# Nanobody substitutions against a TIGR01244 family phosphatase

The target was a TIGR01244 family phosphatase from Hyphomicrobiales, or possibly one domain of it.

Target sequence: MFFFRGSKPSIRKIDDRCSISGQIGVDDVKAIAEAGFKAIVCSRPDNEQSGQPAFADIAREARKHGLAAAHIPVSGFLTQSQAMRFRETMDAVDGPVLVYCLSGARAASLYSTYRK

Starting nanobody, numbered sequentially along the chain: QVQLQESGGGLVQAGGSLRLSCAASGGISDINAMAWFRQAPGKAREFAAGIRFDDGSTDYEDSVKGRFTISRDNAKNTMYLQMNSLKPEDTAVYYCAASWIYLGRTPRVPKNYNYWGKGTQVTVSS

In silico complex, binder last:
Amino acid sequence: MFFFRGSKPSIRKIDDRCSISGQIGVDDVKAIAEAGFKAIVCSRPDNEQSGQPAFADIAREARKHGLAAAHIPVSGFLTQSQAMRFRETMDAVDGPVLVYCLSGARAASLYSTYRK
Amino acid sequence: QVQLQESGGGLVQAGGSLRLSCAASGGISDINAMAWFRQAPGKAREFAAGIRFDDGSTDYEDSVKGRFTISRDNAKNTMYLQMNSLKPEDTAVYYCAASWIYLGRTPRVPKNYNYWGKGTQVTVSS
């Protein structure tokens, strides 16, 4: 049985620190690292849909490529805790970060709590 | 939020041993890396040893390698530093640090860590 992994993510650059995408797969992580990203932030809760890549698997692959990874799941209105964790993540890494969720919308909202 | 509590510091003669402990508590249950930093008088806070929780890998600053062993209690968010063959140069305040972020390459700088203890004094006399 062939399981379709999601299509290549469409990555949209917001600024020098942040790019946004929809769901990525484990197989995308190498290319993300080669593009110069230093961290991957998942704003999608695990188990939202059948066949969804677990954040733990993304993080494990990110580590192999020297990337930091953080899970800040968003399922409703953004909380102060989520914004604080995002700030902590951005402060802990030097360079561009990829923030993703299902479509990119929650990721963009999360980044808006950080940017000036 | 997350609080880190160091213990086990004290005064010891050169050649002796100490075991430091760092217990994590508070609102975050998923600490993914911990480290010991130390600050000698008149010096910057510097990395001594670190451990990643996802794969258990350890890292040591060259001057402590072979003498210091970092470990964790798998049942607790608790980290230990066994310090053997202590030297006067090891005299410093030792800080426990932790991150909830899955860190990439070896995280040896303070900015890589989100949470910090208040420190514990280790004094090694000749």
């Amino acid at each position: 049985m062939f399981f379709f992994r999601g299509s290549k993510p469409s990555i949209r650059k917001i600024d020098d620190r942040c790019s946004i995408s929809g769901q990525i797969g484990v197989d995308d992580v190498k290319a993300i690292a080669e593009a110069g990203f230093k961290a991957i932030v998942c704003s999608r809760p695990d188990n939202e849909q059948s066949g969804q890549p677990a954040f733990a698997d993304i993080a494990r692959e990110a580590r192999k490529h020297g990337l930091a990874a953080a899970h800040i799941p968003v399922s409703g209105f953004l909380t102060q805790s989520q914004a604080m964790r995002f700030r902590e993540t951005m402060d802990a890494v030097d360079g561009p970060v990829l923030v993703y969720c299902l479509s990119g919308a929650r990721a963009a909202s999360l980044y808006s709590t950080y940017r000036k | 939020q997350v609080q880190l509590q160091e213990s086990g510091g004290g005064l010891v003669q050169a050649g002796g041993s100490l075991r430091l402990s760092c217990a994590a508590s508070g609102g975050i249950s998923d600490i993914n890396a911990m480290a010991w930093f130390r600050q000698a008088p008149g010096k910057a806070r510097e990395f001594a040893a670190g451990i990643r929780f996802d794969d258990g890998s350890t890292d040591y600053e060259d001057s402590v390698k072979g003498r210091f062993t970092i470990s964790r209690d798998n049942a607790k968010n608790t980290m230990y530093l066994q310090m053997n063959s202590l030297k006067p140069e090891d005299t410093a305040v030792y800080y426990c640090a932790a991150s909830w972020i899955y860190l990439g390459r070896t995280p040896r700088v303070p900015k890589n860590y989100n949470y910090w203890g208040k420190g514990t004094q280790v004094t090694v006399s000749s």

All structures and binding outcomes here are predictions from modelled complexes, not measurements.

## Ile101→Tyr and Tyr115→Trp

The first variant enlarged two CDR3 residues: Ile101, which rested against the target's Thr89, and Tyr115, which grazed its Glu88. Predicted binding was much weaker, and the nanobody could not be placed reliably. Either larger ring may have crowded the helix bearing those target residues.

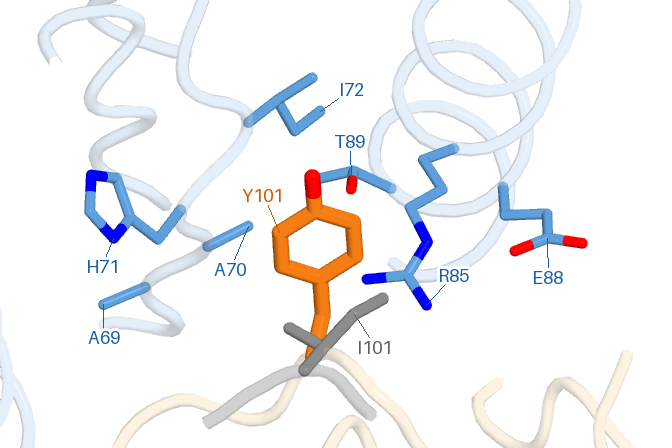
Ile101→Tyr overlaid on the earlier pose near target Ala70, Glu88 and Thr89, with the old side chain gray, the new one orange and target residues blue. Throughout, dashed lines are the polar contacts of just the one model drawn; the text counts only contacts that most of the models share.

## Arg52→Lys

Arg52, in CDR2, lay against the target's Arg63 despite their like charges. With lysine, the design ranked far lower and had no dependable pose. Since the charge was unchanged, shape probably mattered: flat guanidinium groups can stack, whereas lysine offers no such face.

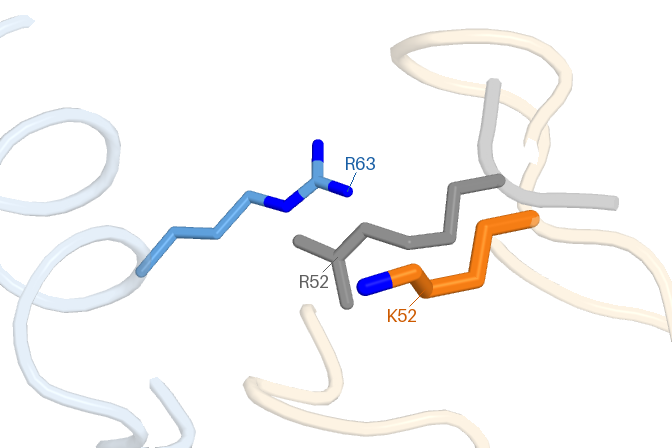
Arg52→Lys beside target Arg63.

## Gly104→Trp and Lys111→His

In CDR3, Gly104 brushed the target's Gly66, Leu67 and Ala68, while Lys111 formed a salt bridge with its Asp94. The modelled interface deteriorated sharply, leaving the pose uncertain. Tryptophan may not have fitted, and the shorter, mostly neutral histidine would be a poor partner for aspartate, but the effects could not be separated.

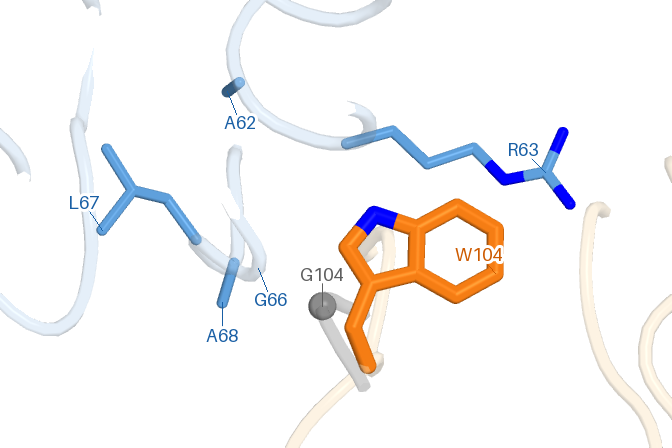
Gly104→Trp near target Arg63, Gly66, Leu67 and Ala68.

## Asn114→Ile

Asn114, late in CDR3, made only glancing contact with the target's Glu88. Isoleucine was predicted to be helpful, and this variant became the best design so far. The new side chain settled against Glu88, probably covering the nonpolar stem of the glutamate better than a small amide could.

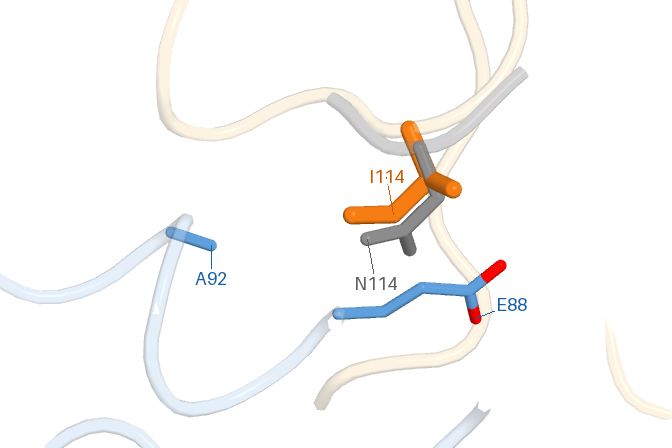
Asn114→Ile beside target Glu88 and Ala92.

## Lys111→Glu

In the Ile114 design, the nanobody's Lys111 lay along the target's Ala92 and Asp94 and paired with the latter's carboxylate. Reversing its charge made predicted binding far weaker, and no convincing complex emerged. The likely cause was that an attraction to Asp94 had become a repulsion.

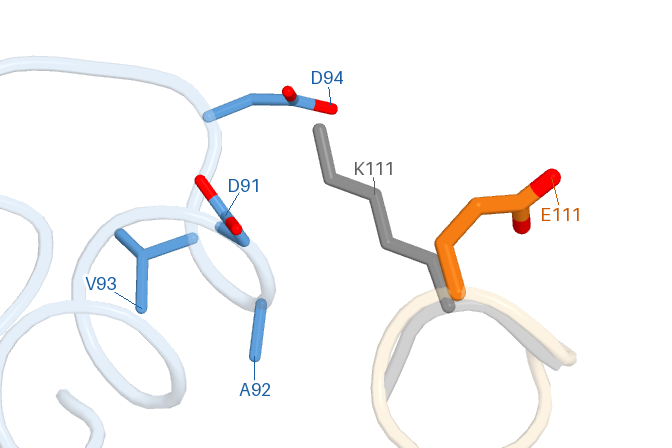
Lys111→Glu overlaid on the earlier pose near target Asp91, Ala92 and Asp94.

## Asp54→Tyr

Asp54, in CDR2, formed a salt bridge with the target's Arg63. The tyrosine variant ranked lower. Its ring touched the target's Arg60 and Arg63, and it hydrogen-bonded to Arg60, yet these contacts brought no net benefit. The cost could have come from accommodating the ring or from losing the charge; this variant alone could not say which.

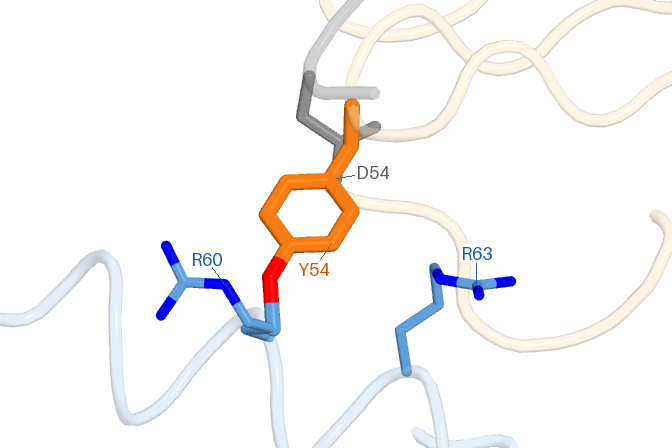
Asp54→Tyr beside target Arg60 and Arg63.

## Lys111→Asn and Tyr115→His

This variant replaced Lys111, the partner of the target's Asp94, together with Tyr115, which skimmed the target's Glu88. The pair was predicted to be very harmful, with no reliable placement of the nanobody. Losing the salt bridge would fit the other substitutions at 111, although His115 may also have contributed.

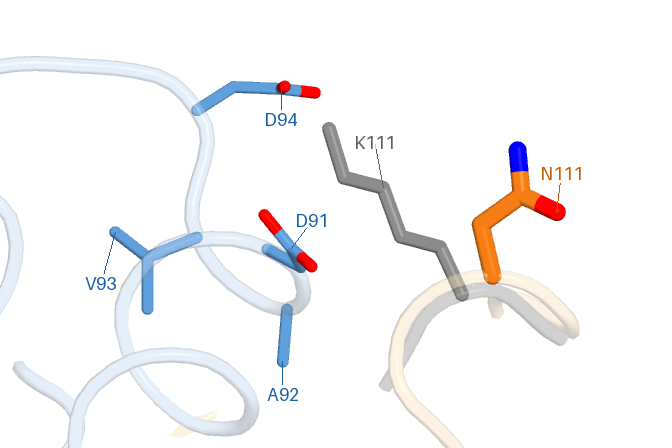
Lys111→Asn overlaid on the earlier pose near target Ala92 and Asp94.

## Asp30→Gln and Asn112→Asp

Asp30, in CDR1, made a salt bridge with the target's Arg85, and Asn112, in CDR3, now only brushed its Ala92. Changing both sent the design far down the ranking and left its pose unresolved. Gln30 removed a charge pair, while Asp112 added negative charge near an acidic stretch of the target. Either could have been responsible.

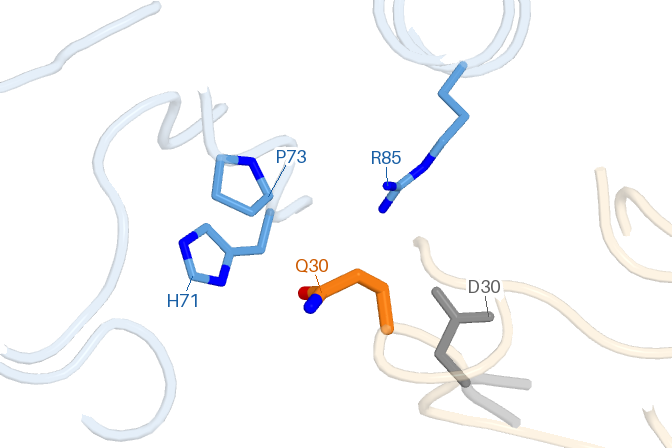
Asp30→Gln near target His71, Pro73 and Arg85.

## Ile31→Leu and Gly104→Leu

Ile31, in CDR1, had no persistent contact with the target, whereas Gly104 sat lightly against target residues 66 to 68. With leucine at both positions, the modelled interface deteriorated severely and no trustworthy pose remained. Position 104 was the likelier culprit, being closer to the target, though a change at 31 could have disturbed the nanobody's own loops.

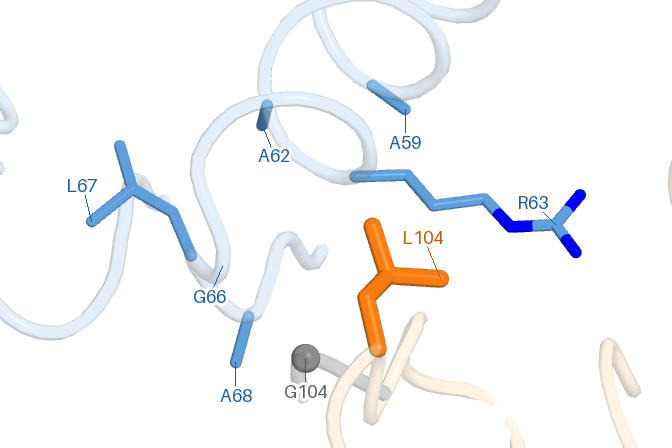
Gly104→Leu, from the double substitution, near target Arg63, Gly66, Leu67 and Ala68.

## Gly104→Leu

Here Gly104, next to the target's Gly66, Leu67 and Ala68, was replaced on its own. Predicted binding was again much weaker, without a credible pose, so this substitution was damaging even with Ile31 intact. Taken with the tryptophan variant, it suggested that the site lacks room for a large side chain, or that CDR3 needs a backbone conformation that favors glycine.

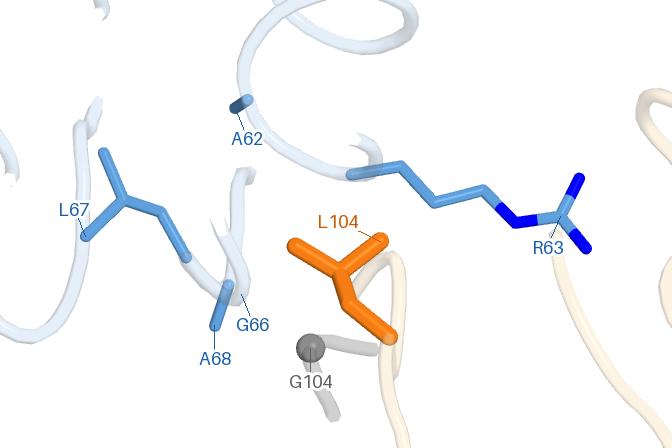
Gly104→Leu near target Ala62, Arg63, Gly66, Leu67 and Ala68.

## Asp54→Ala and Asn112→Gln

Asp54 was still paired with the target's Arg63, and Asn112 was in slight contact with its Ala92. The variant ranked higher, and both substitutions were carried forward alongside Ile114.

Ala54 only grazed Arg63, Gln112 remained marginal at Ala92, and the nanobody's Lys111 lost its packing against Ala92. These contacts did not explain the gain, and neither substitution could be credited alone. The Asp54 salt bridge was dispensable here, however, which made bulk the more plausible problem with Tyr54.

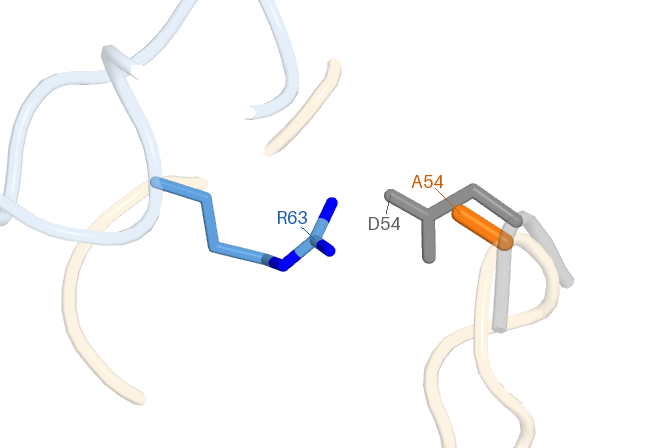
Asp54→Ala beside target Arg63.

## Trp100→Arg and Ile101→Ser

Trp100, in CDR3, nestled against the target's Ala70, Ile72 and Arg85 and hydrogen-bonded to its Glu88. Neighboring Ile101 covered the target's Thr89. Replacing both was predicted to be highly harmful, and the complex no longer took a well-defined form. Together the substitutions probably stripped out the hydrophobic center of the interface, and Arg100 may also have been repelled by Arg85.

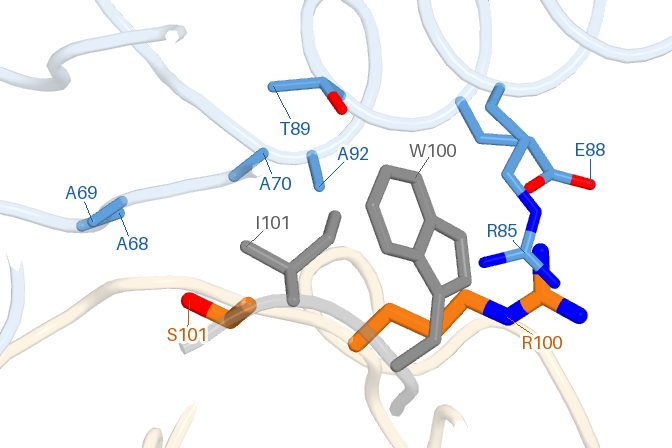
Trp100→Arg and Ile101→Ser overlaid on the earlier pose near target Ala70, Arg85, Glu88 and Thr89.

## Ile114→Phe

The nanobody's Ile114 rested against the target's Glu88. With phenylalanine there, the design ranked far lower.

The ring reached both Glu88 and Ala92 on the target, and Lys111 regained contact with Ala92. However, Trp100 left the target's Ala70 and Ile72, leaned on Glu88, and switched its hydrogen bond from Glu88 to Thr89. The larger residue apparently bought peripheral contact by pulling the tryptophan out of its seat.

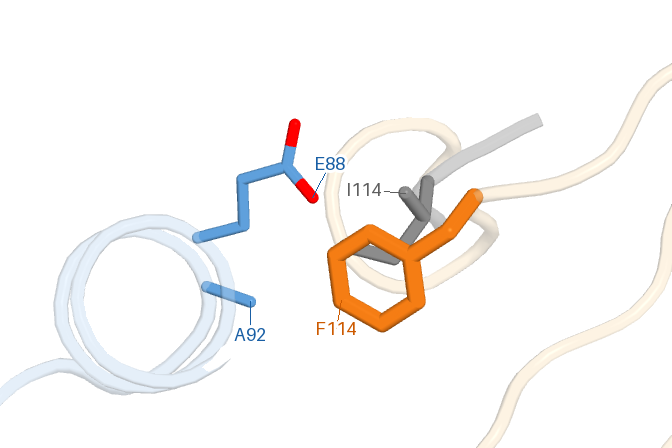
Ile114→Phe beside target Glu88 and Ala92.

## Arg52→Tyr

Arg52 still lay against the target's Arg63, positive charge beside positive charge. Tyrosine was predicted to be harmless, ranking about the same, and was not retained.

The ring kept the contact without the repulsion. The nanobody's Ser57 and Gly104 backbone gained hydrogen bonds to Arg63, and its Arg105 gained one to the target's Lys64 backbone, all without net benefit. Given the lysine result, position 52 seemed to need a flat group more than a charge.

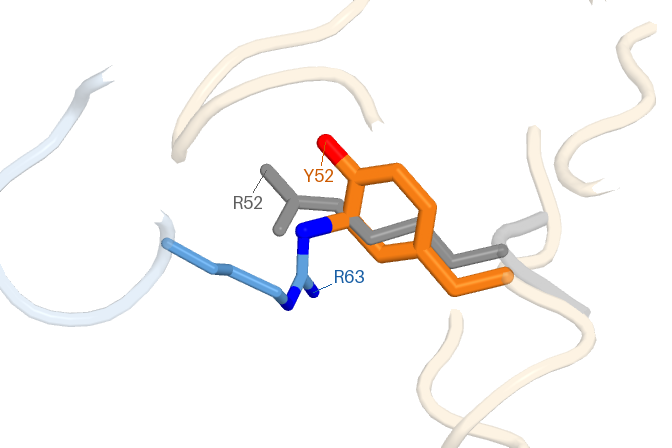
Arg52→Tyr beside target Arg63.

## Arg105→Ala

Arg105, in CDR3, lay against the target's Gly66, and their backbones shared a hydrogen bond. Predicted binding was stronger with alanine, making this the best design so far.

Both Gly66 contacts survived, so neither required the long side chain. The nanobody's Ser57 also gained a hydrogen bond to the target's Arg63, and Lys111 returned to the target's Ala92. Removing a flexible positive group near the target's Arg63 and Lys64 may have let the loop sit more comfortably.

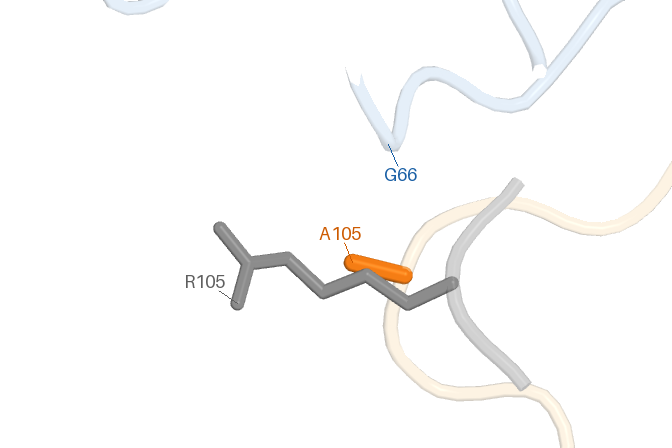
Arg105→Ala beside target Gly66.

## Ser57→Asn

Ser57, in CDR2, now hydrogen-bonded to the target's Arg63. The modelled interface deteriorated with asparagine. Asn57 found no lasting partner, and the nanobody's Ala105 lost both its packing and its backbone hydrogen bond with the target's Gly66. The short hydroxyl probably suited a spacing that the longer amide could not match.

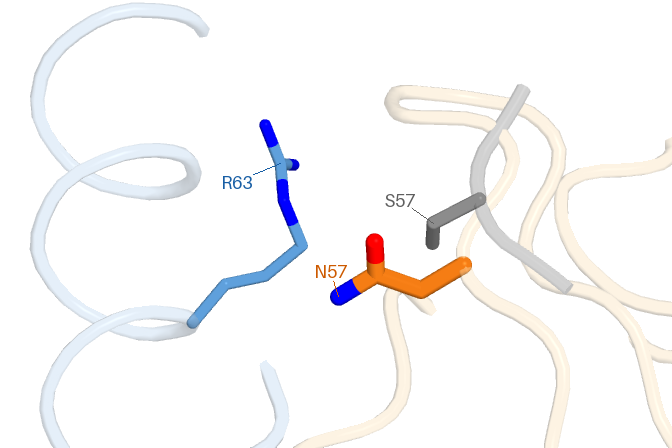
Ser57→Asn beside target Arg63.

## Leu103→Met and Tyr115→Arg

In CDR3, Leu103 lightly touched the target's Arg63, Leu67 and Ala68, and Tyr115 now grazed its Arg85. This variant ranked far below the best design so far.

Met103 settled against the target's Ala68, Arg115 formed a salt bridge with its Glu88, and Asp30 added packing against its Arg85. But Ser57 lost its hydrogen bond, and Trp100 again moved from the target's Ala70 and Ile72 toward Glu88. As with Phe114, displacing the tryptophan probably outweighed the new contacts, though which substitution caused it was unclear.

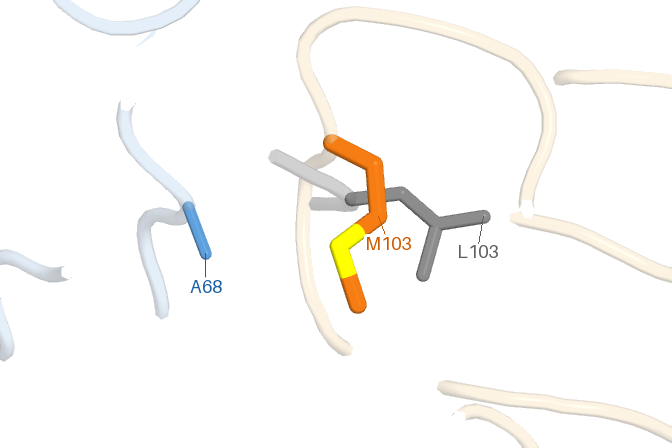
Leu103→Met beside target Ala68.

## The best design and what the target wants

The best design overall carried Asp54→Ala, Arg105→Ala, Asn112→Gln and Asn114→Ile. It ranked far above the starting nanobody, and its interface was predicted with confidence.

Final sequence: QVQLQESGGGLVQAGGSLRLSCAASGGISDINAMAWFRQAPGKAREFAAGIRFADGSTDYEDSVKGRFTISRDNAKNTMYLQMNSLKPEDTAVYYCAASWIYLGATPRVPKQYIYWGKGTQVTVSS

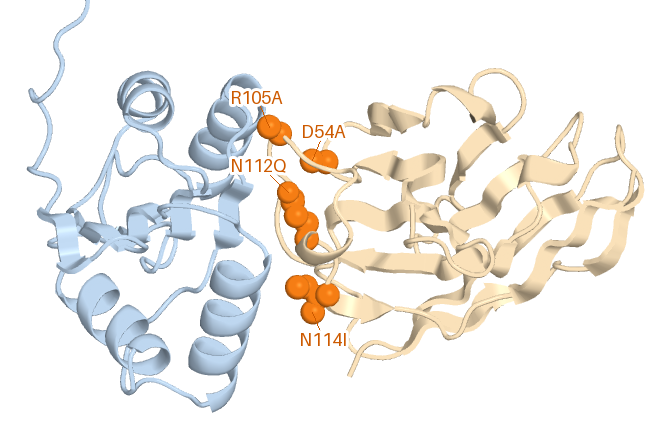
The whole final complex, with the target pale blue, the nanobody pale orange and side chains that differ from the start as orange spheres.

The predictions favor a hydrophobic CDR3 center, with Trp100 seated on the target's Ala70, Ile72 and Arg85 and hydrogen-bonded to Glu88, and Ile101 against its Thr89. The nanobody's Tyr102, never varied, covered the target's Phe55, Ala59 and Ala69 and made a backbone hydrogen bond with Ala69.

Around that center, they favor a positive Lys111 facing the target's Asp94 and a medium-sized hydrophobic residue at 114 against its Glu88. Beside the target's Gly66 loop, glycine suited position 104 and alanine suited 105. The target's Arg63 was well served by a flat arginine or tyrosine at 52, the Asp55 salt bridge and the Ser57 hydroxyl, while 54 could be small and neutral. Asp30 opposite the target's Arg85 looks worth keeping, although it was never changed alone.

The predictions argue against lysine at 52, tyrosine at 54, asparagine at 57, bulk at 104, an acid at 111 and phenylalanine at 114. Every variant that altered Tyr115 also fared badly, but always with a second substitution. Above all, they disfavor extra contacts gained at the price of moving Trp100 off the target's Ala70 and Ile72.